The target is [Ribosomal protein bS18]-alanine N-acetyltransferase from Ignatzschineria.

Target sequence: MDIQTLLTLEEATLDDLDTILEIEARAYPVPWSREQMIDVFNQKVIRMKLLMNGELIGYAFVSIILDEGHLLHITVDPIHHGKRLGRYLLEHVLQLGDSHQLATIFLEVREGNTPARALYDRIGFNQVGVRKGYYPCKINGREDAIVMAYTVPSDTFNFQL

Starting minibinder sequence: GPAAVAARIAEALKKHGMRALSMTLRRRDGKYTVIVKYKNDPDDDDDDDPRNYHKALIRVDRKGNIYEAIFDDPGPPDYKKL

Predicted starting complex, target first:
Amino acid sequence: MDIQTLLTLEEATLDDLDTILEIEARAYPVPWSREQMIDVFNQKVIRMKLLMNGELIGYAFVSIILDEGHLLHITVDPIHHGKRLGRYLLEHVLQLGDSHQLATIFLEVREGNTPARALYDRIGFNQVGVRKGYYPCKINGREDAIVMAYTVPSDTFNFQL
Amino acid sequence: GPAAVAARIAEALKKHGMRALSMTLRRRDGKYTVIVKYKNDPDDDDDDDPRNYHKALIRVDRKGNIYEAIFDDPGPPDYKKL
């Protein structure tokens, strides 16, 4: 990545939907549908878009439930892979731990997505579960999801009353 | 300290008809975020199942004052269906 590349994060809105769907179709063998994407915009979800020199090249959606963040989707346009942009976007997702006072951030990842699982492990996520058959496959069948969690550093105290 | 914060929250909830069963306190920068499992008195007295409870999130500032409380356990959106 050259020194003149400008990366910025902004809120994604419905004006971004068509561009997001184009990237989604390039990025996944079984992309989210238009209806699934619109559902994200109709819910209390943090929607981030990553801009490179003003061009939308990635996005992430996070829901907040009490003190838990749930990374619902994270994507970088495949034509920009190999530039560590996925890590950059994920690091900004993790900053939500401070800004939203979260205890934990969860995600699911396809069992066979070895590069993403390796990235999540390196950045500090740990496997905490498996969801059998969670992901559809392009041709018949389903693929398991690995559930991973990132613990936001804090002092924790438990009381049974 | 954390025990004092927990006791204060339990007493405050009791005054409002809620019986705290357990608390997880998370301290960061002198502030607390507290997840409380509770039952409503007297509606829950006949239910001995410890898994049948409500949740609240309570935030406490550096001076010990509650500044946010969210009661209910609104079912999280089922993100598995997205």

Every structure and outcome here is a computed prediction, and none comes from a binding experiment.

Q: What do p.Met23Leu and p.Asp72Glu do to the starting binder?

A: The modelled interface improves, and both edits are kept. Like methionine, Leu23 in the binder's first strand pairs backbones with target Phe159 and rests against target Leu161. Loop residue Glu72 now grazes target Leu66. These small differences do not clearly explain the gain.

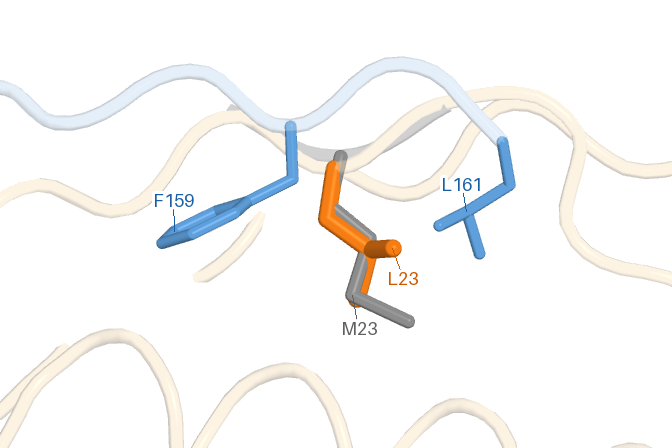
Edit p.Met23Leu (old side chain gray, new orange) beside target Phe159 and Leu161 (blue). In every panel, a dashed line is a polar contact in that particular model; the description keeps to bonds found in a majority of the models.

Q: What follows from p.Arg26Thr and p.Arg27Phe, along the same strand?

A: The modelled interface deteriorates sharply, leaving no reliable pose, so the edits are dropped. Binder Arg26 and Arg27 otherwise form salt bridges with target Asp67 and Asp155 respectively, which uncharged replacements cannot do.

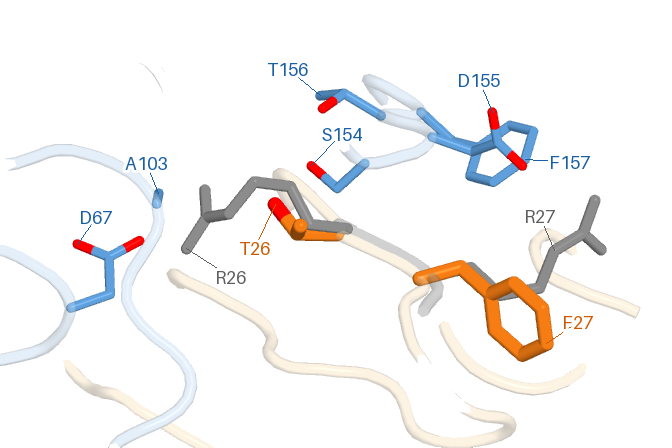
Edits p.Arg26Thr and p.Arg27Phe with target Asp67, Ala103 and Ser154 to Phe157.

Q: How about p.Leu23Asn, p.Arg27Gln and p.Arg59Lys?

A: A large deterioration rules them out, and the binder's placement becomes uncertain. Asparagine puts a polar group where leucine meets target Leu161, and glutamine lacks the charge for target Asp155. Lysine may not reproduce arginine's hydrogen bonds to the backbone of target His100 and Gln101. Any could contribute.

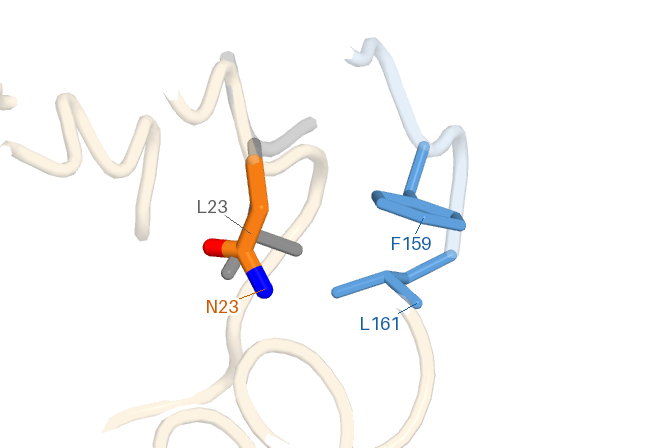
Edit p.Leu23Asn with target Phe159 and Leu161.

Q: What happens with p.Leu25Phe and p.Arg26Ala?

A: The modelled interface deteriorates greatly, without a dependable pose, and neither edit stays. A ring may fit poorly where binder Leu25 lies against target Phe157 and Phe159, while alanine gives up the salt bridge to target Asp67.

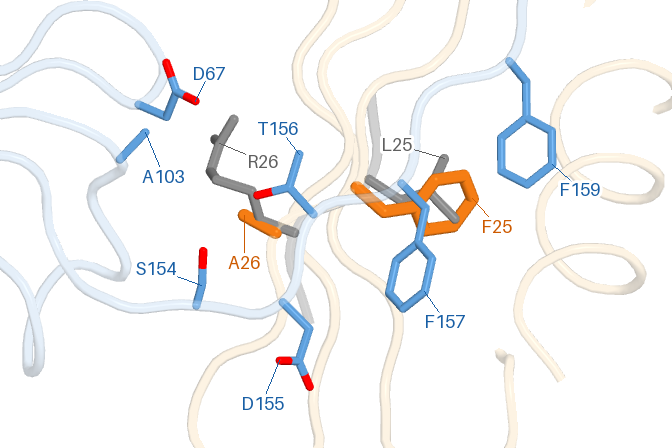
Edits p.Leu25Phe and p.Arg26Ala, overlaid on the earlier pose, with target Asp67, Phe157 and Phe159.

Q: Where do p.Ala3Glu, p.Ala4Glu, p.Ala20Val and p.Pro76Glu lead?

A: To an improved modelled interface, so all four carry forward. Binder Val20 settles against target Leu161, which alanine hardly reaches, and binder Leu23 gains packing with target Phe159. Glu3 retains the binder helix's contact with that ring, while Glu4 and Glu76 make no lasting contact. Fuller hydrophobic packing is a plausible reason, though no edit is isolated.

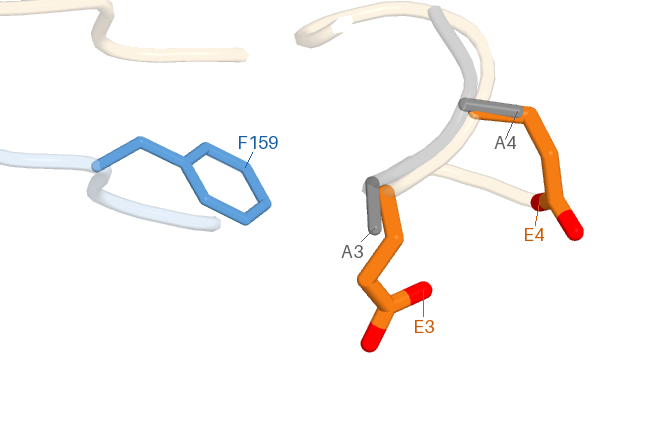
Edits p.Ala3Glu and p.Ala4Glu with target Phe159.

Q: How do p.Leu25Met, p.Leu57Val and p.Tyr67Phe fare?

A: The modelled interface deteriorates severely, no trustworthy pose emerges, and they are discarded. Methionine is more flexible than the leucine facing target Phe157 and Phe159, valine has less reach toward target Leu66 and Asp67, and phenylalanine lacks the hydroxyl for bonding to target Gln101. Their effects cannot be separated.

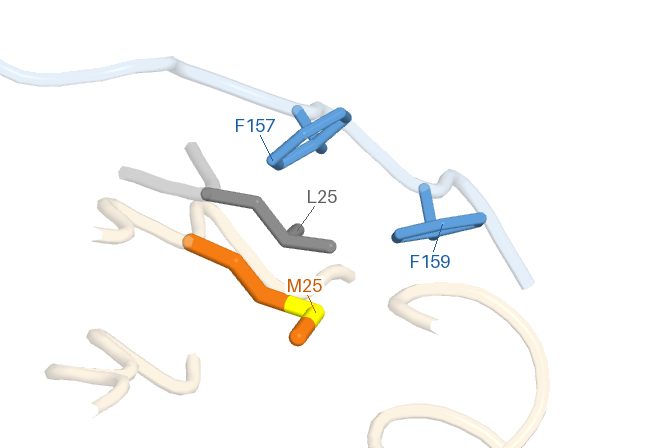
Edit p.Leu25Met with target Phe157 and Phe159.

Q: And p.Val20Ile, p.Arg26Phe and p.Lys55Met?

A: This design is set aside after a steep deterioration that leaves its position unresolved. Phenylalanine cannot supply arginine's salt bridge to target Asp67 or its hydrogen bonds to the backbone of target Gln101 and Leu102. Changed packing at target Leu161 and Leu66, from binder positions 20 and 55, may also matter.

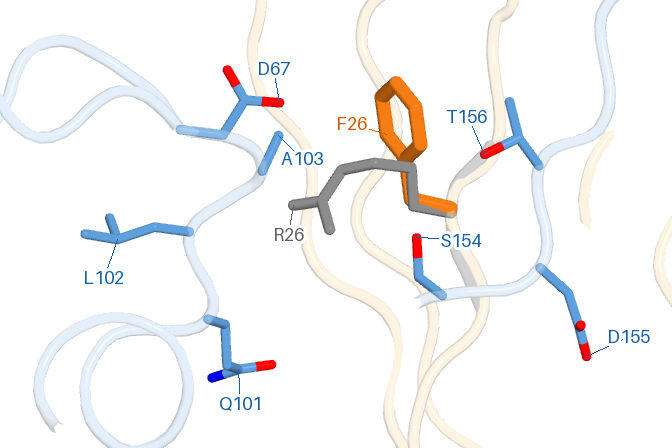
Edit p.Arg26Phe, overlaid on the earlier pose, with target Asp67, Gln101, Leu102 and Ala103.

Q: What comes of p.Pro42Asp, p.Pro74Asp and p.Asp78Lys?

A: The modelled interface improves greatly, making this the best design so far. Among the edited residues, only Asp74 reaches the target, brushing its Arg131. Yet the pose shifts: binder Arg26 leaves target Asp67 and Ala103 to hydrogen-bond with target Thr151 and Thr156 and lean on Pro153. Binder Leu23 loses its packing with target Phe159. Removing loop prolines may let the binder settle differently, but the edited residues' own contacts do not explain the gain.

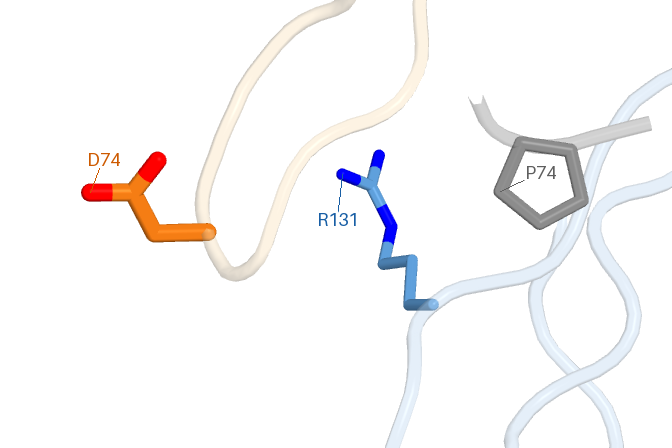
Edit p.Pro74Asp with target Arg131, the old binder overlaid on the new pose.

Q: What is the effect of p.Glu3Val, p.Ser22Asp, p.Leu25Lys and p.Arg26Leu?

A: The modelled interface deteriorates heavily, and none is kept. Binder positions 3 and 22 retain their contacts. Lys25, however, loses leucine's packing against target Phe157 and Phe159, which Leu26 takes over, abandoning the bonds to target Thr151 and Thr156. Binder Arg27 also loses its backbone bonds to target Ser154 and Asp155. This suggests that the strand pairing slips to keep a leucine against the rings.

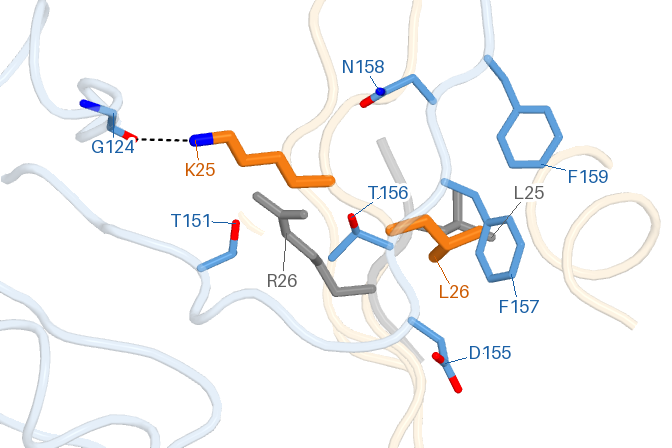
Edits p.Arg26Leu and p.Leu25Lys with target Gly124, Thr151 and Asp155 to Phe159.

Q: What about p.Leu23Glu, p.Arg28Gln, p.Leu57Asn and p.Asp73Glu?

A: A major deterioration follows, with no credible pose, and the edits are dropped. In the best design so far, binder Leu23 meets target Leu161, and binder Leu57 covers target Thr104, Phe106 and Val128. Polar replacements probably suit these largely nonpolar patches poorly. Binder Arg28's bond to the backbone of target Leu102 is also at stake, whereas Asp73 has only a faint contact.

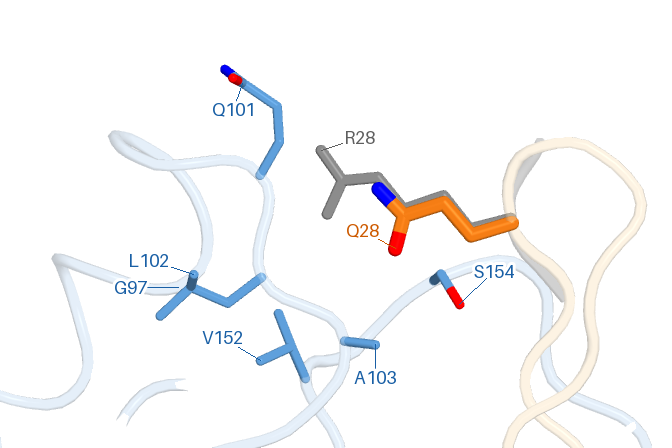
Edit p.Arg28Gln, overlaid on the earlier pose, with target Leu102, Val152 and Ser154.

Q: How does the design respond to p.Ala10Val, p.Leu25Ala, p.Asp73Asn and p.Pro77Val?

A: Its modelled interface deteriorates sharply, so these go no further. Binder Val10 gains packing with target Leu161, but Ala25 retains only its backbone pairing. Binder positions 73 and 77 lose target Arg131 and Phe106, and as the pose shifts, binder Arg26 swings back to target Asp67. Either the strand or the loop could be responsible.

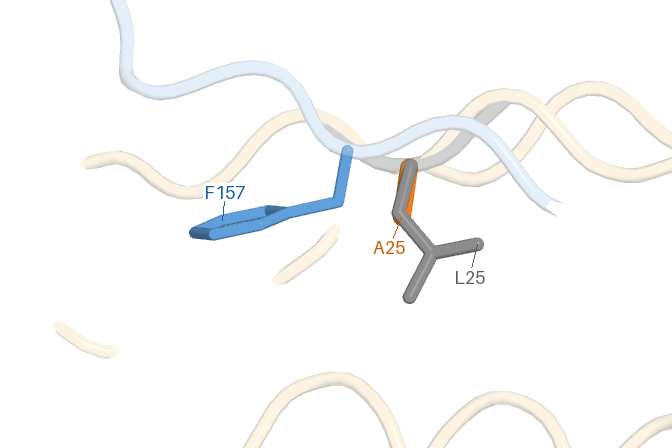
Edit p.Leu25Ala with target Phe157, the old binder overlaid on the new pose.

Q: What do p.Arg26His, p.Val34Ile and p.Lys55Ser bring?

A: The modelled interface holds about level, and the edits are not adopted. Binder His26 preserves the hydrogen bonds to target Thr151 and Thr156, suggesting that this site can accept another hydrogen-bonding side chain. Binder Ser55 loses lysine's bond to target Asn126, but binder Lys37 picks one up. Position 34 remains off the interface.

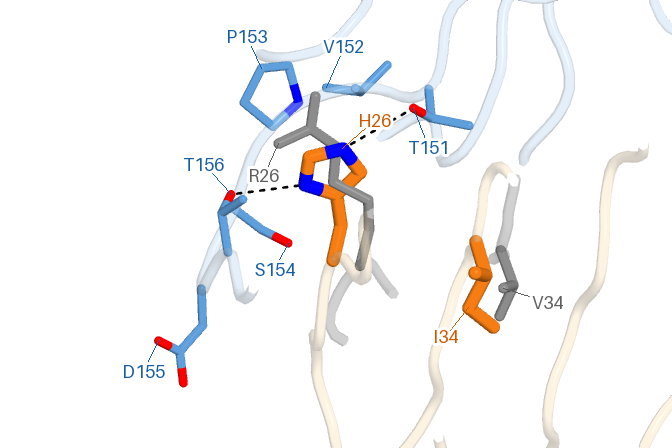
Edits p.Arg26His and p.Val34Ile with target Thr151 to Thr156.

Q: What results from p.Met18Arg, p.Asp47Glu and p.Asp73Asn?

A: The modelled interface is essentially unchanged, and the best design so far stands. Binder positions 18 and 47 have no stable target contact before or after. Asn73, like aspartate, skims target Arg131, and now also target Lys132 and Tyr134.

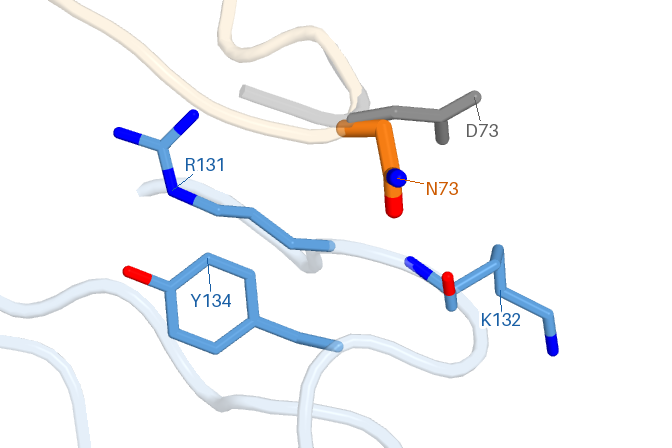
Edit p.Asp73Asn with target Arg131, Lys132 and Tyr134.

Q: What if p.Ala10Val is paired with p.Pro77Val?

A: The modelled interface stays much the same, and neither is retained. Binder Val10 makes fuller contact with target Leu161, and Val77 takes proline's place against target Phe106. The surrounding loop gains hydrogen bonds to target Arg131 and Lys132 but loses packing with target Ile65.

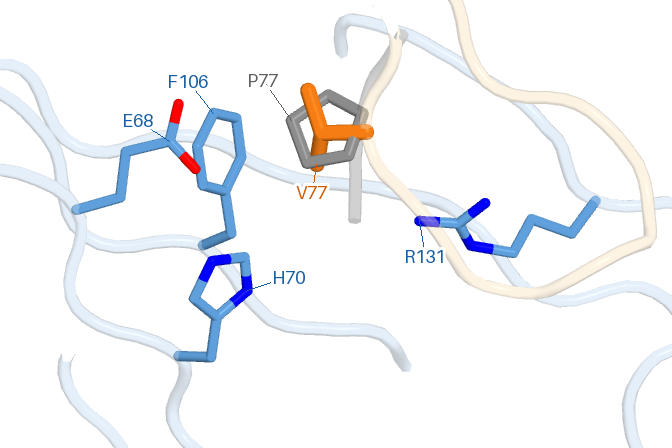
Edit p.Pro77Val with target Glu68, His70, Phe106 and Arg131.

Q: What if p.Asp73Asn is paired with p.Pro77Val?

A: The modelled interface deteriorates greatly, and the pair is rejected. These loop positions lose target Arg131 and Phe106, the pose moves, and binder Arg26 lets go of target Thr151 and Pro153. Each edit is tolerated in other company, so the combination appears to unsettle the loop. The earlier loss involving both therefore cannot be pinned on p.Leu25Ala.

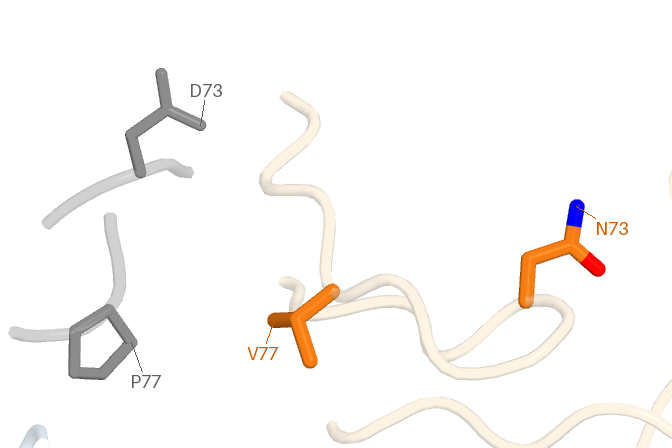
Edits p.Pro77Val and p.Asp73Asn, the old binder overlaid on the new pose.

The best design overall carries p.Met23Leu, p.Asp72Glu, p.Ala3Glu, p.Ala4Glu, p.Ala20Val, p.Pro76Glu, p.Pro42Asp, p.Pro74Asp and p.Asp78Lys. Its modelled interface improves greatly on the start and is predicted with confidence.

Final sequence: GPEEVAARIAEALKKHGMRVLSLTLRRRDGKYTVIVKYKNDDDDDDDDDPRNYHKALIRVDRKGNIYEAIFEDDGEPKYKKL

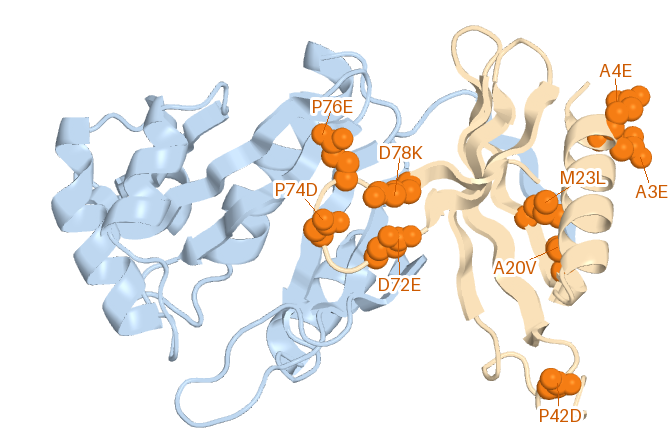
The final complex, with the target pale blue, the binder pale orange and side chains that differ from the start as orange spheres.

The predictions favor a binder strand whose backbone, at positions 21, 23, 25 and 27, pairs with target Leu161, Phe159, Phe157 and Asp155. Aliphatic side chains suit this edge, namely binder Val20, Leu23 and Leu25. Position 26 favors arginine or histidine, bonding to target Thr151 and Thr156, and binder Arg27 supplies the charge for target Asp155.

Beyond the strand, the favored design places nonpolar Leu57, Phe71 and Pro77 around target Phe106, and basic Lys31 and Arg59 by the acidic patch of target Asp67 and Glu68. It also carries Asp42, Asp74 and Lys78, which help as a set. Although the evidence comes from combined edits, the predictions argue against polar residues at binder positions 23, 25 and 57, nonpolar residues at 26, losing the charge at 27, and combining Asn73 with Val77.